The target was a putative RNase H-like HicB family nuclease from Bacillota.

Target sequence: MAIRRFTAAIAREGKWYVARSLEVEVTSQGETLEEALTNLKEALELYFEDEKIPENFQTPIIAPLEVNICNG

Starting nanobody, numbered sequentially along the chain: QVQLVESGGGLVQAGGSLTLSCVASGRTSSIFDMGWFRQAPGKEREFVAAIIWRSGNTNYADSVKGRFTISRDDAKNTVYLQMNSLKPEETAVYYCAAGRPGGINYLPGGYDYWGQGTQVTVSS

All structures and binding effects described here were predicted by computation, not measured.

## Round 1

The starting nanobody, the first reference, received Phe32Trp/Gly102Gln/Tyr106Val. Its Phe32 had rested against target helix residues Glu42, Ala43 and Leu46, and Gly102 had grazed target residues 25–27. Tyr106 had hydrogen-bonded to target Glu13 and lain against Trp16 and Gln29. The predicted effect on binding was unfavorable. No reliable placement emerged, so crowding and lost aromatic contact were only possible explanations.

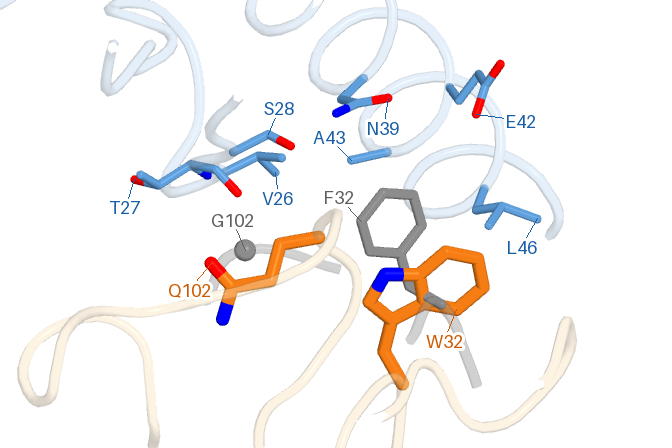
Phe32Trp/Gly102Gln near target Thr27, Glu42 and Leu46, with old side chains gray, new ones orange and target residues blue. Only one of the repeated predictions is pictured each time, with dashes for its possible hydrogen bonds; some don't hold up in repeat predictions, and the text doesn't count them.

## Round 2

Phe32Tyr/Gly103Asn/Tyr106Phe altered the same aromatics and a CDR3 glycine that had brushed target strand residues 27–29. This form was predicted to perform worse than the reference. Its position was uncertain, but phenylalanine lacked the hydroxyl for bonding to target Glu13, one plausible cost.

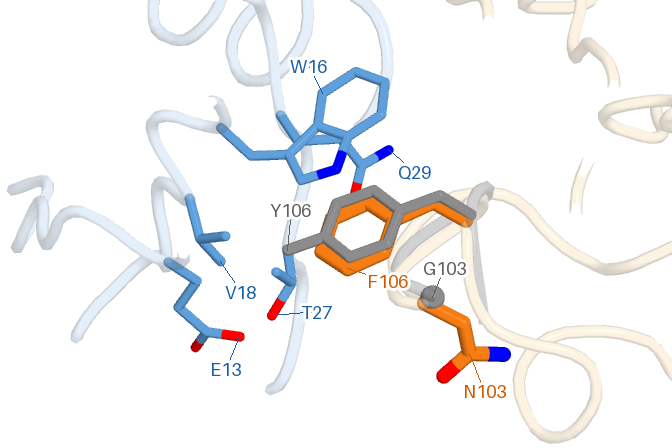
Tyr106Phe/Gly103Asn near target Glu13, Trp16 and Gln29.

## Round 3

Ser30Tyr/Ile31Trp enlarged CDR1 residues that had only skimmed target Leu46. In the model, the pair disfavored binding. No dependable pose resulted; perhaps the rings were too bulky beside the helix.

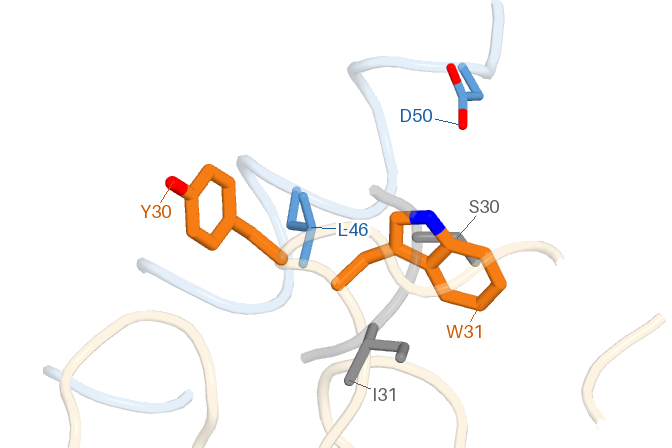
Ile31Trp/Ser30Tyr near target Leu46 and Asp50.

## Round 4

Arg54Leu/Tyr106Asn replaced the CDR2 arginine paired with target Glu49 and the tyrosine lying on target Trp16. Relative to the reference, expected binding was weaker. The complex was poorly defined, although giving up both a salt bridge and an aromatic surface offered a likely reason.

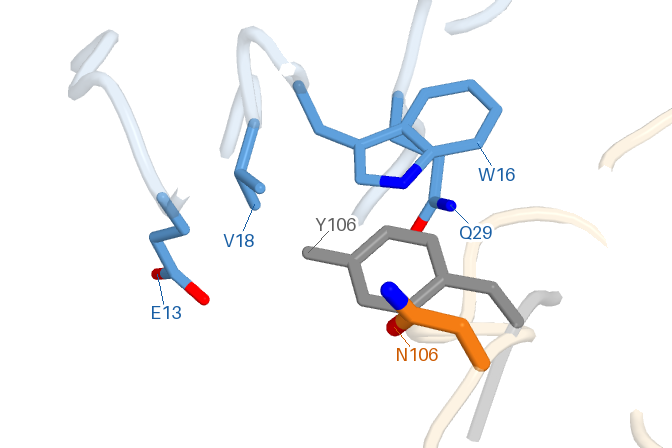
Tyr106Asn near target Glu13, Trp16 and Gln29.

## Round 5

Next came Ser55Glu/Pro101Val/Tyr106Val. Ser55 had hydrogen-bonded to target Glu42, Pro101 had nestled against target Ala43, Leu46 and Tyr47, and Tyr106 had bonded to target Glu13. The computed effect on binding was adverse. Docking was unresolved; losing proline's rigidity or adding an acid near target Glu42 might have contributed.

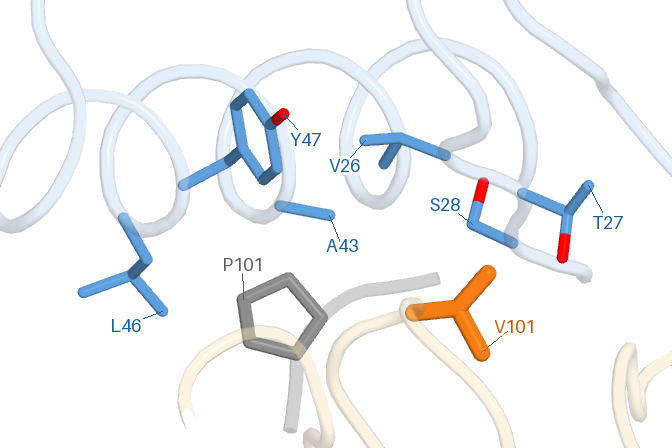
Pro101Val near target Ala43, Leu46 and Tyr47.

## Round 6

Gly102Phe/Tyr106Met changed the glycine skirting target residues 25–27 and the tyrosine against target Trp16. The variant fell below the reference in predicted binding. It found no convincing pose. Phenylalanine may have lacked room, and methionine could not reproduce tyrosine's ring or hydroxyl.

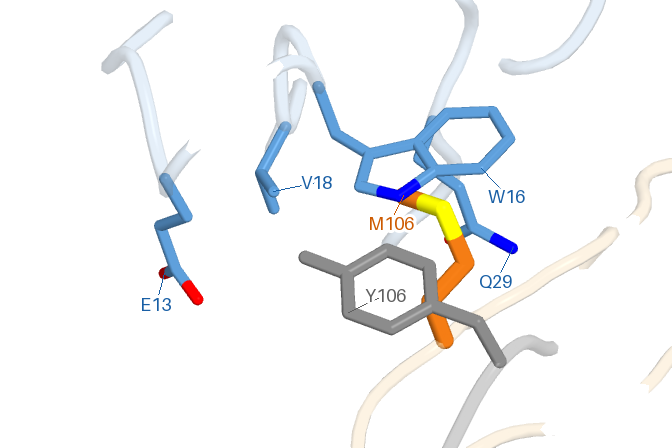
Tyr106Met near target Glu13, Trp16 and Val18.

## Round 7

Arg54Tyr/Pro101Phe replaced the partner of target Glu49 and the proline beside target Ala43. These changes worked against modelled binding. No trustworthy contacts emerged, but the salt bridge was no longer possible, and phenylalanine may have overfilled proline's place.

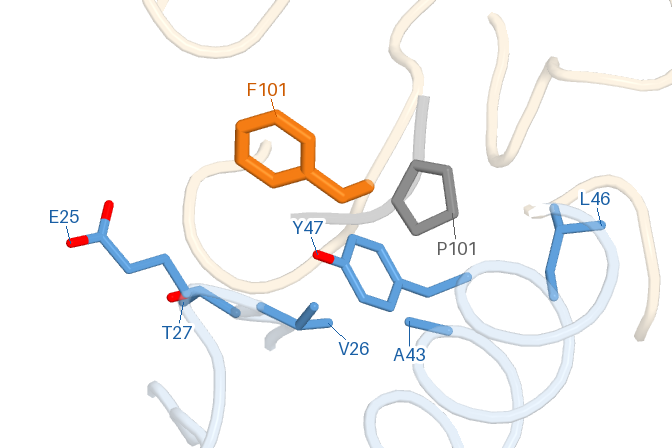
Pro101Phe, laid onto the earlier design's pose, near target Ala43, Leu46 and Tyr47.

## Round 8

Phe32Ile/Ser55Asp/Pro101Ser altered both residues flanking target Ala43 and Leu46, plus the serine bonded to target Glu42. Predicted binding was poorer than the reference's. With the orientation unsettled, a disturbed hydrophobic fit against the helix remained a tentative explanation.

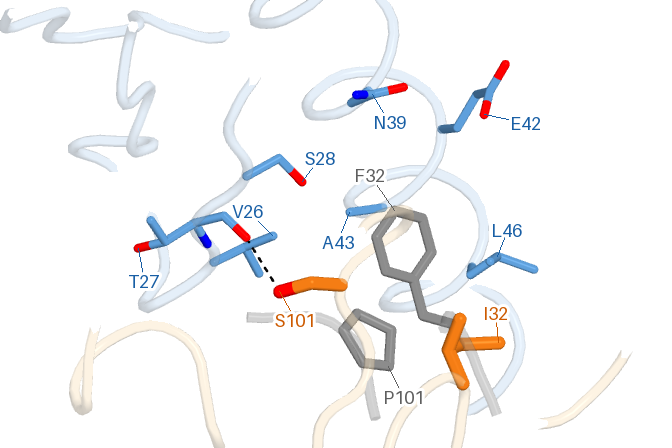
Phe32Ile/Pro101Ser near target Glu42, Ala43 and Leu46.

## Round 9

Gly103Lys/Tyr106Asp introduced charges where the nanobody had brushed target residues 27–29 and bonded to target Glu13. The expected effect on binding was negative. No credible complex formed. Aspartate offered no ring for target Trp16 and might also have repelled Glu13.

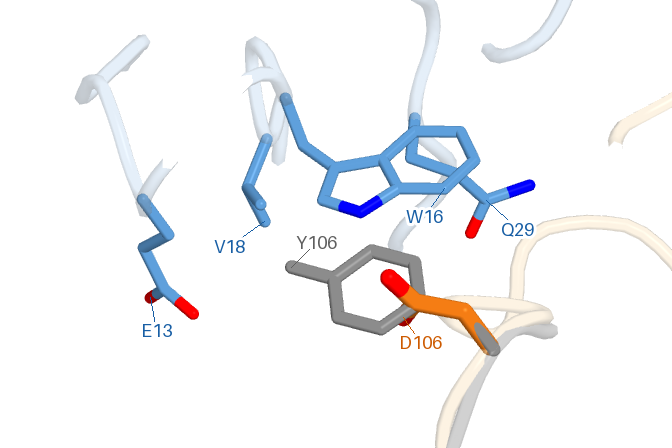
Tyr106Asp, laid onto the earlier design's pose, near target Glu13 and Trp16.

## Round 10

Gly103Lys/Tyr106His revisited those positions beside the target strands. This form was computed to bind less well than the reference, again without a reliable pose. Histidine may have lacked tyrosine's reach, or the lysine shared with round 9 may have hindered both variants.

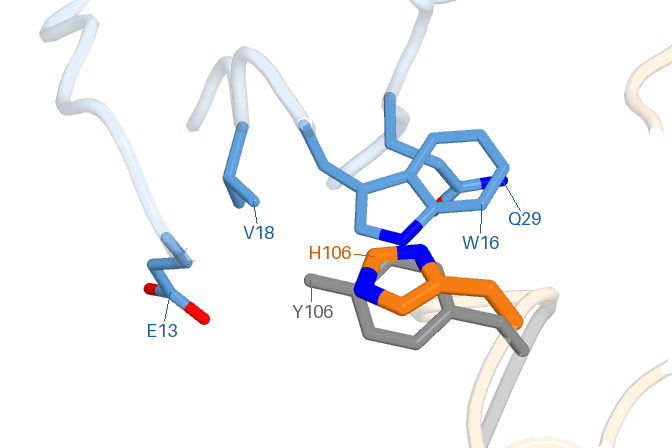
Tyr106His near target Glu13, Trp16 and Gln29.

## Round 11

Arg54Tyr/Ser55Tyr replaced the CDR2 partners of target Glu49 and Glu42. The pair impaired predicted binding. Placement was doubtful, but neutral rings probably suited this acidic helix less well. The starting nanobody remained the reference.

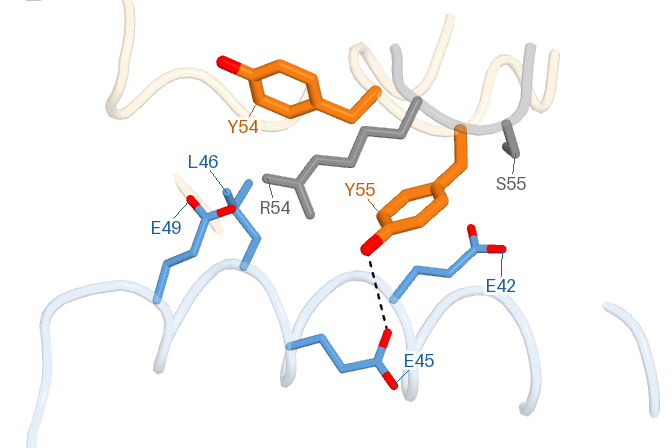
Ser55Tyr/Arg54Tyr near target Glu42, Leu46 and Glu49.

## Round 12

Ser29Gln/Asn57Arg lengthened residues that had lightly touched target Leu46 and Asn39, respectively. Relative to the reference, expected binding was stronger, and both changes were kept.

Gln29 of the nanobody still only grazed target Leu46, whereas Arg57 hydrogen-bonded to target Asn39 and formed a salt bridge with Glu42. A long cationic side chain reaching the acidic helix was the likelier cause, though it was not tested alone.

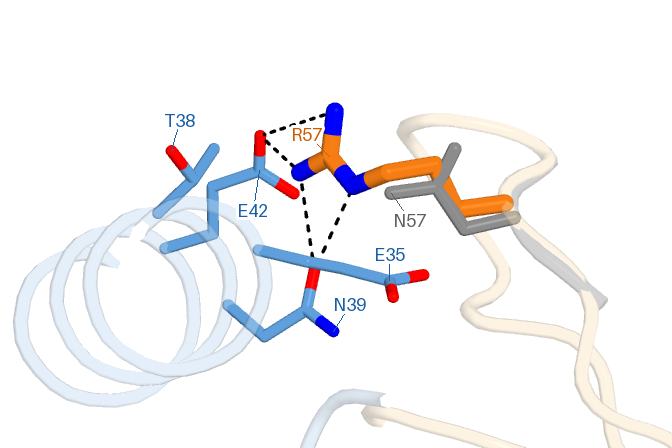
Asn57Arg near target Glu35, Asn39 and Glu42.

## Round 13

The new reference received Phe32Gln/Arg57Ser/Asn105Asp. Phe32 had covered the target helix, Arg57 had engaged target Asn39 and Glu42, and Asn105 had lain against target Gln29, with backbone and side-chain hydrogen bonds. The predicted effect on binding was strongly unfavorable. No secure pose remained, plausibly because hydrophobic contact and charge pairing were sacrificed together while an acid was added.

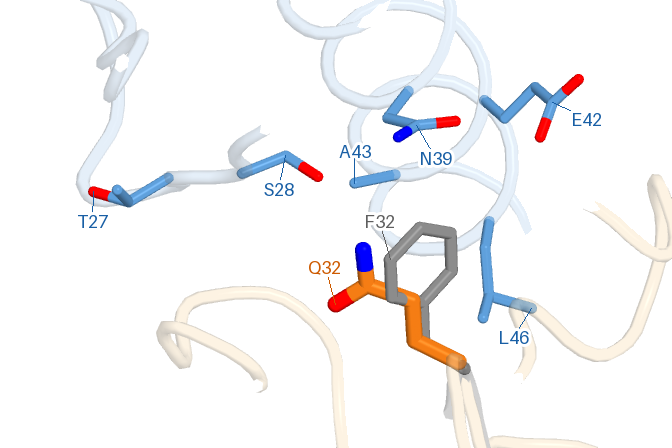
Phe32Gln near target Glu42, Ala43 and Leu46.

## Round 14

Asn59Tyr/Ile104Leu/Gly109Glu followed. Asn59 had touched target Trp16, Ile104 had sat against target Val18 and Thr27, and Gly109 had made no lasting contact. This form was predicted to outperform the reference and replaced it.

Tyr59 spread across target Trp16, Gly30 and Glu31 and hydrogen-bonded to Glu35 and Asn39. Leu104 kept isoleucine's contacts and reached target Gln29, while Glu109 found no steady partner. The bond from Ser55 to target Glu42 disappeared, so it was apparently dispensable here. Tyrosine's bridging of strand and helix was a plausible source of the gain, though no change was isolated.

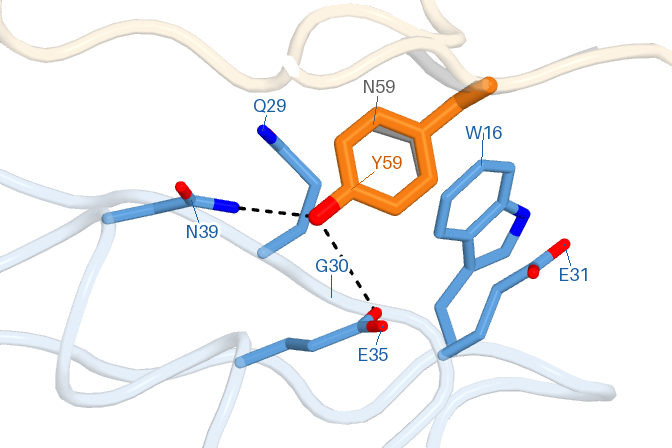
Asn59Tyr near target Trp16, Glu31, Glu35 and Asn39.

## Round 15

Gly103Ala/Leu104Tyr enlarged the glycine brushing target residues 27–29 and the leucine against target Val18, Thr27 and Gln29. The pair strongly disfavored modelled binding and was dropped.

Tyr104 hydrogen-bonded to target Glu13 and Arg20 and touched Glu13, Val18 and Thr27, but no longer Gln29. Ala103 grazed only target Thr27. Elsewhere, Ser55 regained its bond, Phe32 reached target Asn39 and Arg57 met target Glu35. These gains did not explain the decline; the larger residues may have strained CDR3 or shifted it off the strand.

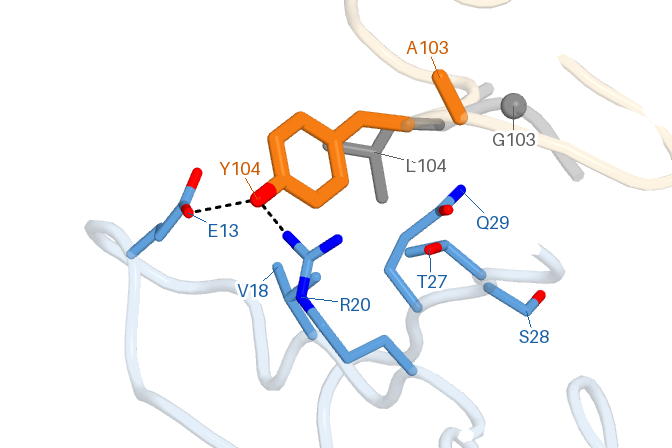
Leu104Tyr/Gly103Ala near target Glu13, Val18, Arg20 and Thr27.

## Round 16

Arg27Ile/Asp33Ala removed charges from CDR1 residues with no persistent target contact. Predicted binding was better than the reference's, and both changes were kept.

Neither new residue touched the target steadily. However, Ser30 settled against target Leu46 and hydrogen-bonded through its backbone to Asp50, and Phe32 reached target Asn39, which Ile52 left. The effect was presumably indirect, through a reshaped CDR1 or the removal of Asp33 from an acidic neighborhood.

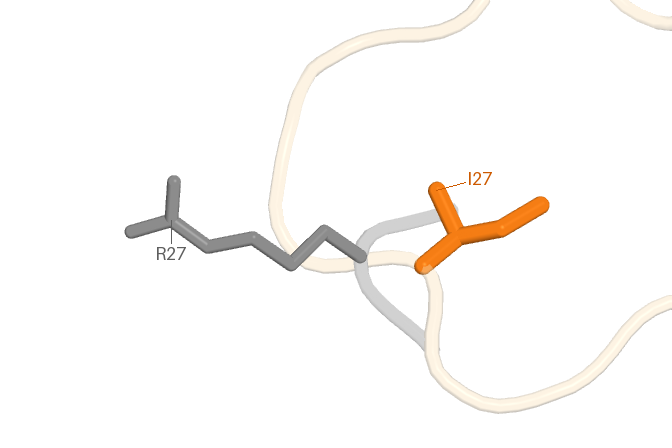
Arg27Ile, with no target residue close enough to be drawn.

## What the predictions favored

The best design carried Arg27Ile/Ser29Gln/Asp33Ala/Asn57Arg/Asn59Tyr/Ile104Leu/Gly109Glu. Its predicted binding was far better than the start's, with moderate confidence in the interface.

Final sequence: QVQLVESGGGLVQAGGSLTLSCVASGITQSIFAMGWFRQAPGKEREFVAAIIWRSGRTYYADSVKGRFTISRDDAKNTVYLQMNSLKPEETAVYYCAAGRPGGLNYLPEGYDYWGQGTQVTVSS

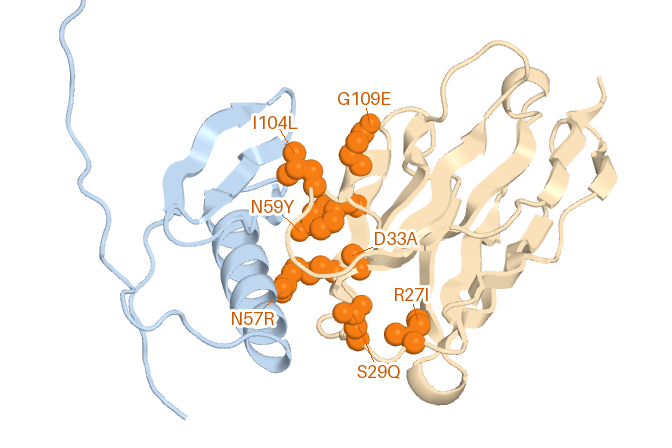
The whole final complex, with the target pale blue, the nanobody pale orange and changed side chains as orange spheres.

On the target helix, the predictions favored nanobody Phe32 and compact Pro101 against Ala43 and Leu46, with small Ser30 alongside. Around this hydrophobic patch, nanobody Arg54, Arg57 and Arg100 paired with target Glu49, Glu42 and Glu51, respectively. Target Lys15 and Glu31 took the opposite charges of framework Asp62 and Lys65.

On the target strands, they favored nanobody Tyr59 and Tyr106, whose rings met Trp16 while their hydroxyls could reach polar partners; framework Phe47 also touched Trp16. Nanobody position 104 suited an aliphatic side chain against target Val18 and Thr27, and Asn105 supplied hydrogen bonds to target Gln29. Glycine remained at 102 and 103, the former bonding backbone to backbone with target Thr27.

The predictions discouraged enlarging those glycines, placing bulky rings at nanobody positions 30, 31 or 104, adding acids beside target carboxylates, and replacing nanobody Phe32, Arg54, Pro101 or Tyr106. Because changes always came in groups, these preferences were inferred from combinations and not established residue by residue.